A tryptophan, set among valines and aspartates on neighbouring strands, was the bulkiest residue of the site on the target, an NHL repeat-containing protein from Rotaria sp. Silwood1. The design was a 77-residue minibinder. No binding was measured; every structure and outcome here was computed.

Target sequence: MSDAVYVADTWNNRIQKWSKNAQEGITVAGSSNGSYGYDAALLNNPVDIFVDTETGVLYIADTYNRRIQRWLPGALKGDTIVGGFDNDNPNTQMMIPVALTFDSEGNLFVTDINNHRVQKFALIDNTTCSSTSTGTLNILF

Starting binder sequence: EPSDFDLLLARRATAVDSDGKRYWAFDLPGDGIFLIDDDDNIYAIRPDERAPPRVQAILDRAERRGYSVSVFDLAAQ

This is the structural model for those sequences.
Amino acid sequence: MSDAVYVADTWNNRIQKWSKNAQEGITVAGSSNGSYGYDAALLNNPVDIFVDTETGVLYIADTYNRRIQRWLPGALKGDTIVGGFDNDNPNTQMMIPVALTFDSEGNLFVTDINNHRVQKFALIDNTTCSSTSTGTLNILF
Amino acid sequence: EPSDFDLLLARRATAVDSDGKRYWAFDLPGDGIFLIDDDDNIYAIRPDERAPPRVQAILDRAERRGYSVSVFDLAAQ
Repeated sequence: MSDAVYVADTWNNRIQKWSKNAQEGITVAGSSNGSYGYDAALLNNPVDIFVDTETGVLYIADTYNRRIQRWLPGALKGDTIVGGFDNDNPNTQMMIPVALTFDSEGNLFVTDINNHRVQKFALIDNTTCSSTSTGTLNILF
Repeated sequence: EPSDFDLLLARRATAVDSDGKRYWAFDLPGDGIFLIDDDDNIYAIRPDERAPPRVQAILDRAERRGYSVSVFDLAAQ
């Protein structure tokens, strides 16, 4: 049953939640005033989100920060689970994520527009992902 | 020249409901948010039965272009 919609409010650098009969959205990730940044509490041009329907956890393509962030319900900060400017993994260091999804086994797929590919990440544990294999797929647009 | 509706479509955002269904969304400041599903249905999350004339003109143009517009209460769907 759907009781809310989460919107990637890209140009205001935030994710808004619209609940039943809401007259306005509530900022659930990023800054309510639209400030951008690389801090764990901020986003920069987020273009896609995935919602874990069982837990309410958000996964965000934080595109201009070159990372995938995870935000637990009610959190004031996110965790970087893939990428980021200070990561030294050569497969994700220059990634520009524009879409994400999970398969039924819990593997994360990220569309990397900078490298024209979809990257697959397997979960190592419940709190982090690491790249265990990389599939190359040309993204035709 | 592009219409107000065309300009809203160009700026539409990605949205996902709590069941995982995906939509495009666009915001009309002061009038709530509207969702478009894959079947070109438009839903108003903050329903107002008397939309302002500018908003109604945009929705009327959407209907002429084949979109189905309805009022949408998330709890009542």

The binder's first strand paired with a target strand, with backbone hydrogen bonds from binder Thr14, Val16 and the adjoining Ser18 to target Ala8, Tyr6 and Ala4, respectively. Binder Ile33 and Ile45 lay against the tryptophan, target Trp18. Each candidate carried mutations in the binder and was compared with the parent sequence, the best design up to that point.

Candidate 1 had phenylalanine in place of Arg46, a loop residue that grazed target Ala22. It was predicted to be a worse binder and was dropped. No reliable complex could be modelled, and the arginine's marginal contact did not explain why.

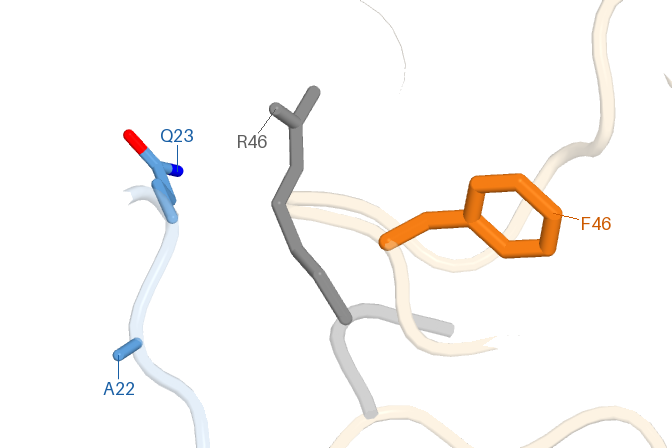
Phenylalanine (orange) in place of binder Arg46 (gray), overlaid on the parent pose, with target Ala22 and Gln23 (blue). Dashes in these pictures mark polar contacts in a single prediction; the text follows the consensus of the predictions, so the two can differ.

Candidate 2 combined phenylalanine in place of Arg46 with lysine in place of Arg22. From the second strand, Arg22 had formed a salt bridge with target Asp48 and a hydrogen bond to the backbone of target Ile49. Predicted affinity was lower than for the parent sequence, and the binding mode was uncertain. Lysine keeps the charge but lacks arginine's branched set of hydrogen-bond donors. Its effect was unclear, however, since Phe46 alone had already been unfavorable.

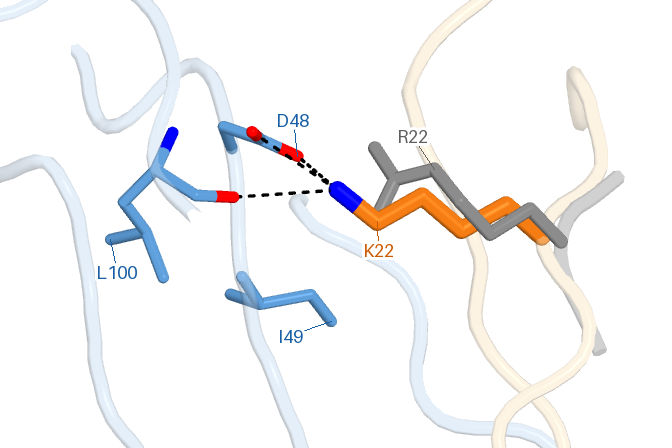
Lysine in place of binder Arg22, with target Asp48, Ile49 and Leu100.

Candidate 3 altered the first strand, with leucine in place of Ala15, which had rested on target Val7, and isoleucine in place of Val16, which had contacted target Ile49 and Val51. The pair amounted to a predicted loss for binding, with no dependable pose. Larger side chains may have crowded the paired strands apart.

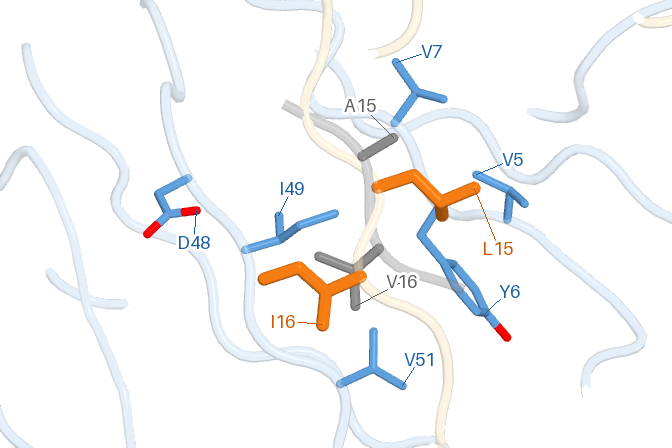
Leucine and isoleucine in place of binder Ala15 and Val16, overlaid on the parent pose, with target Val7, Ile49 and Val51.

Candidate 4 had phenylalanine in place of Asp19, a loop residue against target Met1 and Ser2, and lysine in place of Leu35, a third-strand residue against target Val5. With these mutations, the modelled complex appeared less stable than that of the parent sequence, and its geometry was unresolved. Phenylalanine cannot reproduce aspartate's hydrogen bond to the target Ser2 backbone, and lysine would bring charge to a nonpolar contact; either could have been responsible.

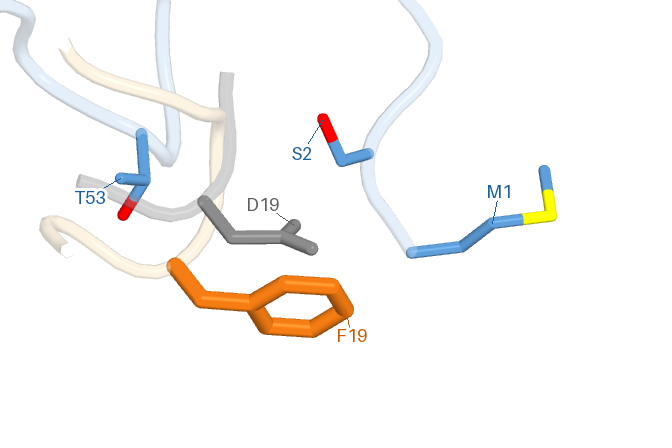
Phenylalanine in place of binder Asp19, overlaid on the parent pose, with target Met1, Ser2 and Thr53.

Candidate 5 had lysine in place of Asp17, a first-strand residue that had hydrogen-bonded to target Ser2 and touched target Val5, and histidine in place of the salt-bridging Arg22. With both present, the binder's hold was expected to loosen. No trustworthy pose emerged. Histidine, shorter and mostly uncharged, was probably a poor partner for target Asp48, although the charge reversal at binder position 17 may also have mattered.

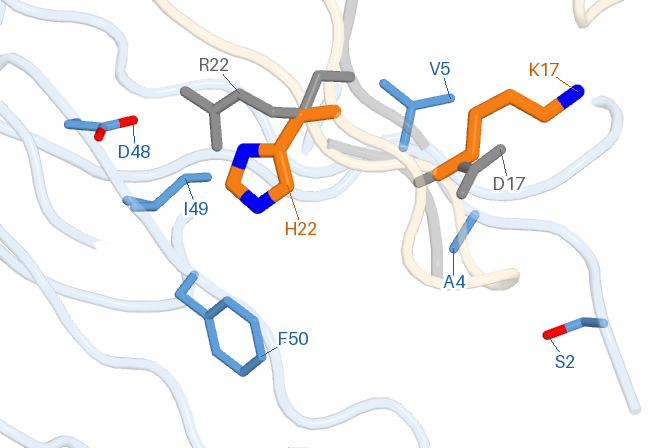
Lysine and histidine in place of binder Asp17 and Arg22, with target Ser2, Val5, Asp48 and Ile49.

Candidate 6 had glutamine in place of Ala13, a loop residue that skimmed target Val7 and Ala8, and arginine in place of Asp19, the contact to target Met1 and Ser2. So changed, the binder was predicted to grip more tightly than the parent sequence. Gln13 lay against target Val7 and hydrogen-bonded to target Asp9, whereas Arg19 only brushed target Asp3 and Thr53, and some contacts near the target's N-terminus disappeared. Glutamine's reach and amide offered a plausible explanation, but its effect was not isolated. Both mutations were carried forward.

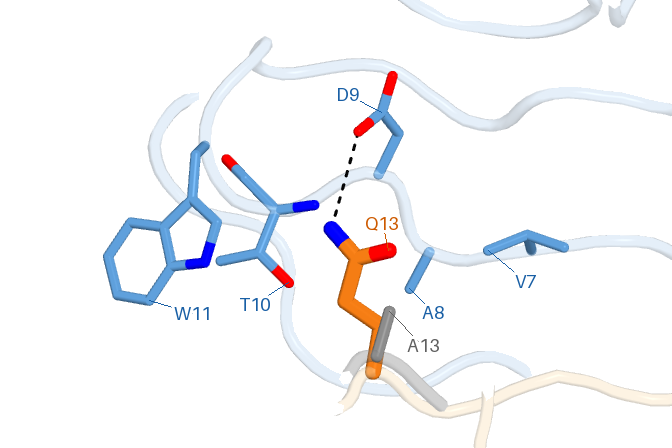
Glutamine in place of binder Ala13, with target Val7, Ala8 and Asp9.

Candidate 7 had leucine in place of Asp17, now only lightly touching target Val5 and Ala4, and histidine in place of Gly20, a second-strand residue just within reach of target Thr53. It was predicted to be a much worse binder and could not be placed reliably. These positions flanked the turn carrying binder Ser18, which may have needed glycine's flexibility or aspartate's polarity.

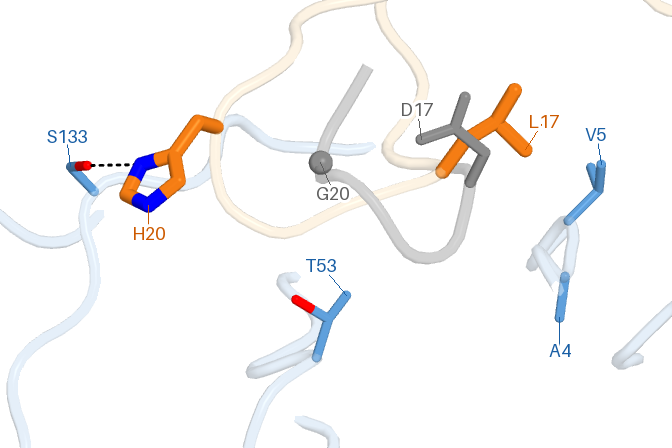
Leucine and histidine in place of binder Asp17 and Gly20, with target Ala4, Val5 and Thr53.

Candidate 8 had phenylalanine in place of Arg46, which by now leaned on target Gln23, and proline in place of Arg50, a loop residue without persistent target contact. Computed affinity was higher than for the parent sequence. Phe46 merely grazed target Asn21 and Ala22, and Pro50 stayed off the interface, but binder Asp17 and Tyr23 gained contact with target Val5, and binder Ile45 with target Asn21. Because Phe46 alone had been unfavorable in the starting design, the gain may have depended on proline stiffening the loop or on the mutations already adopted. Both new residues were kept.

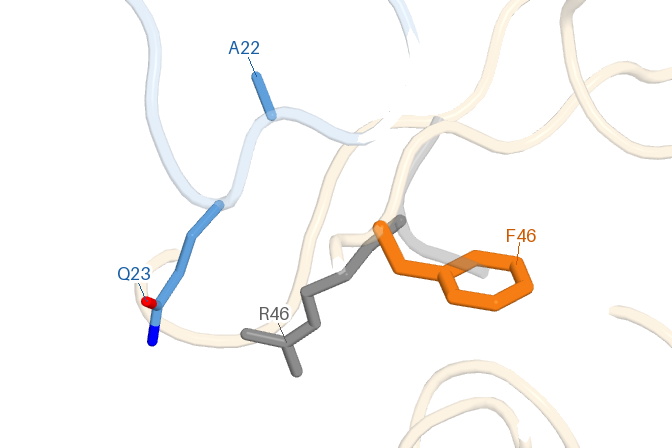
Phenylalanine in place of binder Arg46, with target Ala22 and Gln23.

Candidate 9 had tyrosine in place of Ala15, the first-strand contact to target Val7, and valine in place of Pro47, a loop residue against target Gln23. Together they represented a large predicted loss for binding, and no credible complex was obtained. The aromatic ring probably lacked room at the strand pairing, though removing proline could also have loosened the loop.

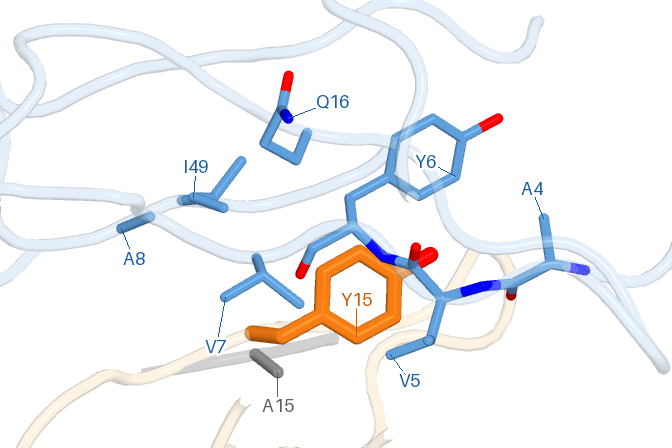
Tyrosine in place of binder Ala15, overlaid on the parent pose, with target Val5, Tyr6 and Val7.

Candidate 10 had leucine in place of Phe26, a second-strand residue with no lasting target contact. The modelled complex appeared more stable than that of the parent sequence. Leu26 was likewise off the interface, but binder Asp27 settled against target Trp18 and binder Gly30 formed a backbone hydrogen bond with target Gln23. The smaller side chain may have let the adjoining strand and loop repack. This apparently outweighed losing the bond from binder Gln13 to target Asp9 and bringing Asp27 near that like charge. Leu26 was retained.

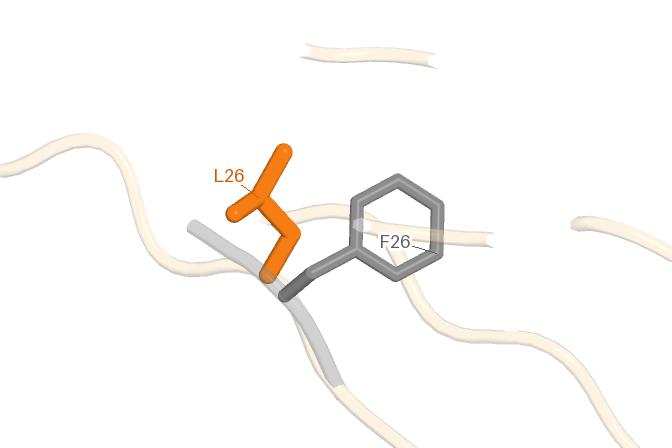
Leucine in place of binder Phe26, with no target residue near enough to be drawn.

Candidate 11 had isoleucine in place of Ala15, against target Val7, and valine in place of Ser18, a loop residue hydrogen-bonded to the backbone of target Ser2 and Ala4. With this pair present, the hold on the target was predicted to loosen greatly. The pose was indeterminate. Valine lacks serine's hydroxyl and isoleucine adds branched bulk, so the strand pairing may have suffered at either position.

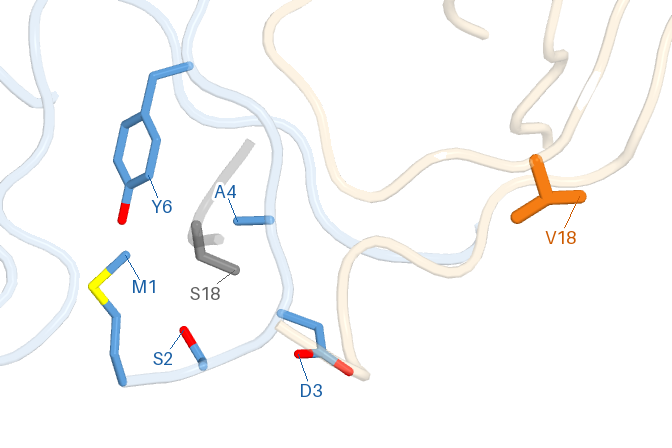
Valine in place of binder Ser18, overlaid on the parent pose, with target Ser2, Asp3 and Ala4.

Candidate 12 had arginine in place of Thr14, whose side chain had hydrogen-bonded from the first strand to the backbone of target Val47, and threonine in place of Pro47, against target Gln23. Once these were made, the predicted grip was looser than that of the parent sequence. Arg14 kept the backbone pairing with target Ala8 but lost the bond to target Val47, while Thr47 still touched target Gln23. The contacts of binder Asp27 with target Trp18 and binder Gly30 with target Gln23 also vanished. Losing these, or the short hydroxyl-bearing side chain at position 14, could have accounted for the result.

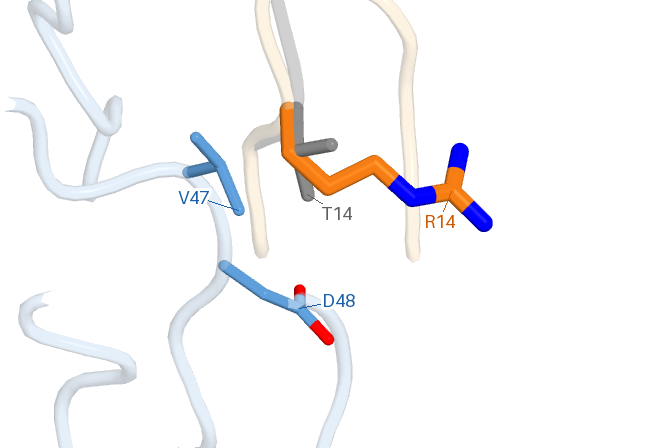
Arginine in place of binder Thr14, with target Val47 and Asp48.

Candidate 13 had glutamate in place of Ala10, in the first helix, and leucine in place of Phe34, in the third strand; neither original residue had consistently touched the target. It was predicted to be a better binder, and both mutations entered the parent sequence. The new residues also stayed off the interface. Binder Phe72 gained contact with target Val5 while binder Ile45 left target Trp18, an exchange that did not clearly explain the improvement.

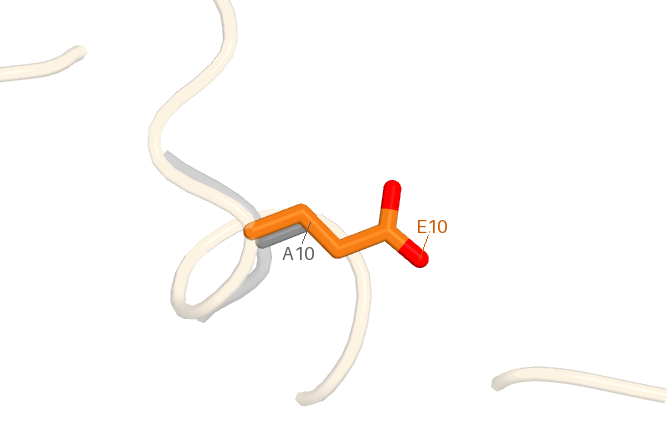
Glutamate in place of binder Ala10, with no target residue within drawing range.

Candidate 14 had glycine in place of Asp31, a third-strand residue that brushed target Gln23, and tyrosine in place of Phe72, a loop residue against target Val5. Predicted affinity was lower than for the parent sequence. The binder shifted on the target: Tyr72 lay against target Met1, Gly31 made no regular contact, and packing on target Trp18 by binder Asp27 was lost, as was the backbone pairing of binder Gly30 with target Gln23. New contacts around the first strand evidently did not compensate. A hydroxyl at a nonpolar contact or a more flexible strand could have prompted the shift.

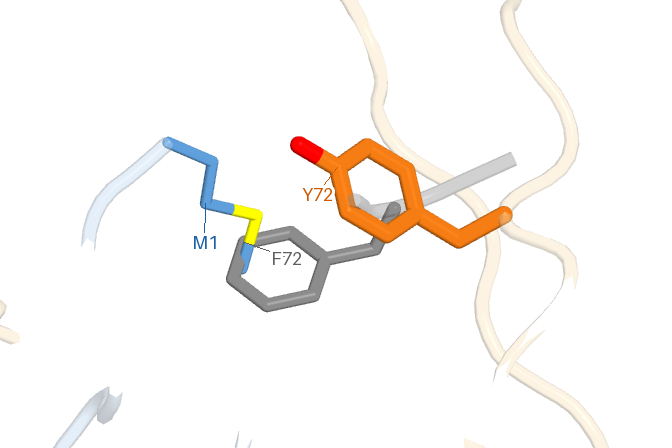
Tyrosine in place of binder Phe72, with the parent binder overlaid on the new pose, beside target Met1.

Candidate 15 had only valine in place of Ala15, the first-strand residue against target Val7. This proved a large loss for predicted binding, leaving no well-defined pose. Even a modest enlargement seemed too much for the space, consistent with the candidates that had carried leucine, tyrosine or isoleucine here alongside other mutations.

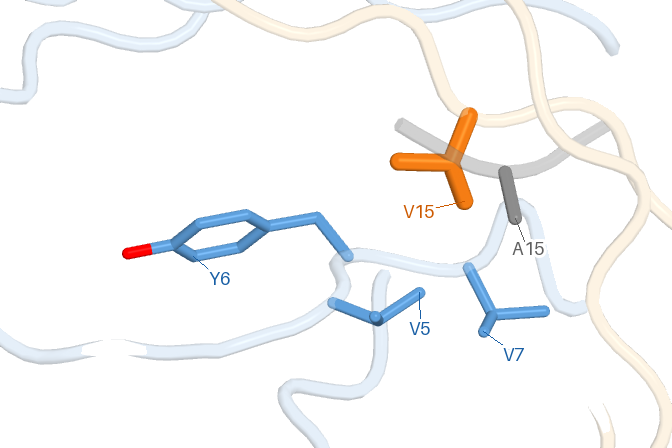
Valine in place of binder Ala15, overlaid on the parent pose, with target Val5, Tyr6 and Val7.

Candidate 16 had lysine in place of Arg19, which grazed target Thr53, and leucine in place of Phe46, which grazed target Asn21 and Ala22. With these loop mutations, the computed complex appeared less stable than that of the parent sequence. Lys19 lay against target Met1 and Ser2, and Leu46 remained marginal. Binder Gln13 regained its bond to target Asp9, but binder Ile45 lost contact with target Asn21 and Ala22, and binder Ser18 exchanged the backbone of target Ser2 for that of Asp3. The cost was perhaps indirect and could not be assigned to either mutation.

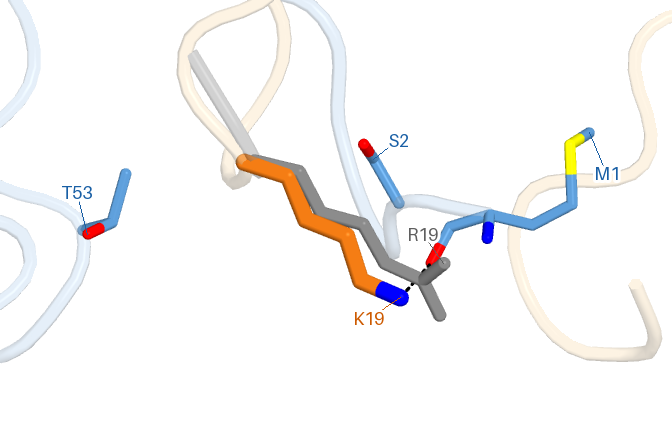
Lysine in place of binder Arg19, with target Met1, Ser2 and Thr53.

Candidate 17 had tyrosine in place of Asp17, in faint contact with target Ala4, Val5 and Val51, and methionine in place of Arg22, the partner of target Asp48 and Ile49. With both present, the binder's hold was expected to loosen sharply, and no reliable arrangement was found. Methionine can supply neither the salt bridge nor arginine's hydrogen bond, a likely cause, although tyrosine's bulk beside the turn could have contributed.

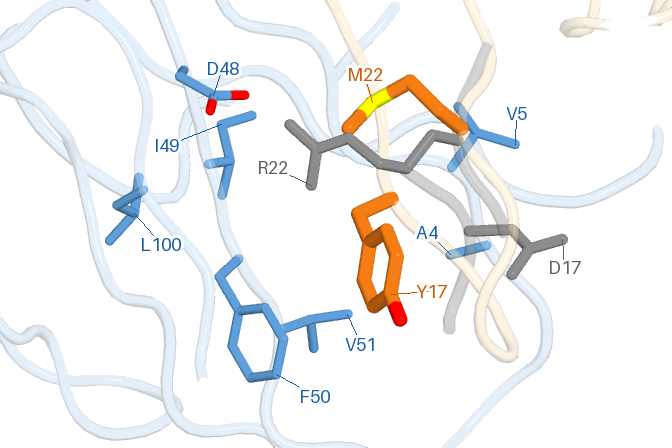
Tyrosine and methionine in place of binder Asp17 and Arg22, overlaid on the parent pose, with target Val5, Asp48, Ile49 and Val51.

The best design overall was candidate 13, which had a confidently modelled interface and was predicted to bind far better than the starting design. It carried the new residues Glu10, Gln13, Arg19, Leu26, Leu34, Phe46 and Pro50.

Final binder sequence: EPSDFDLLLERRQTAVDSRGKRYWALDLPGDGILLIDDDDNIYAIFPDEPAPPRVQAILDRAERRGYSVSVFDLAAQ

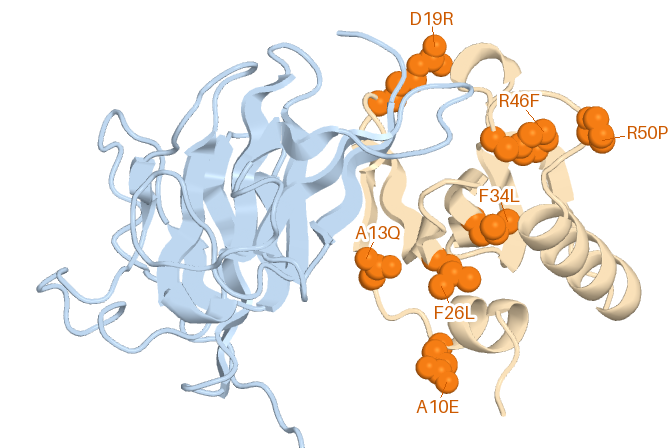
The final complex, with the target in pale blue, the binder in pale orange and side chains that differ from the start as orange spheres.

The predictions favored a binder that paired a strand with the target backbone from Ala4 to Ala8, using compact side chains: hydroxyls at binder Thr14 and Ser18 to bond with the target backbone, a methyl at Ala15 against target Val7, and a small hydrophobe at Val16 against target Ile49 and Val51. They also favored binder Arg22 opposite target Asp48. Of these positions, only Ala15 was mutated alone. Around this core, nonpolar binder residues covered the target: Ala25 on target Val7, Leu35 and Phe72 on target Val5, and Ile33 on target Trp18, with binder Gly30 and Pro47 engaging target Gln23. Residues off the interface also mattered, most clearly binder Leu26. The predictions disfavored enlarging Ala15, as well as combinations that replaced Arg22, removed the hydroxyls of Thr14 or Ser18, put bulky residues at Asp17 and Gly20, or added polarity opposite target Val5.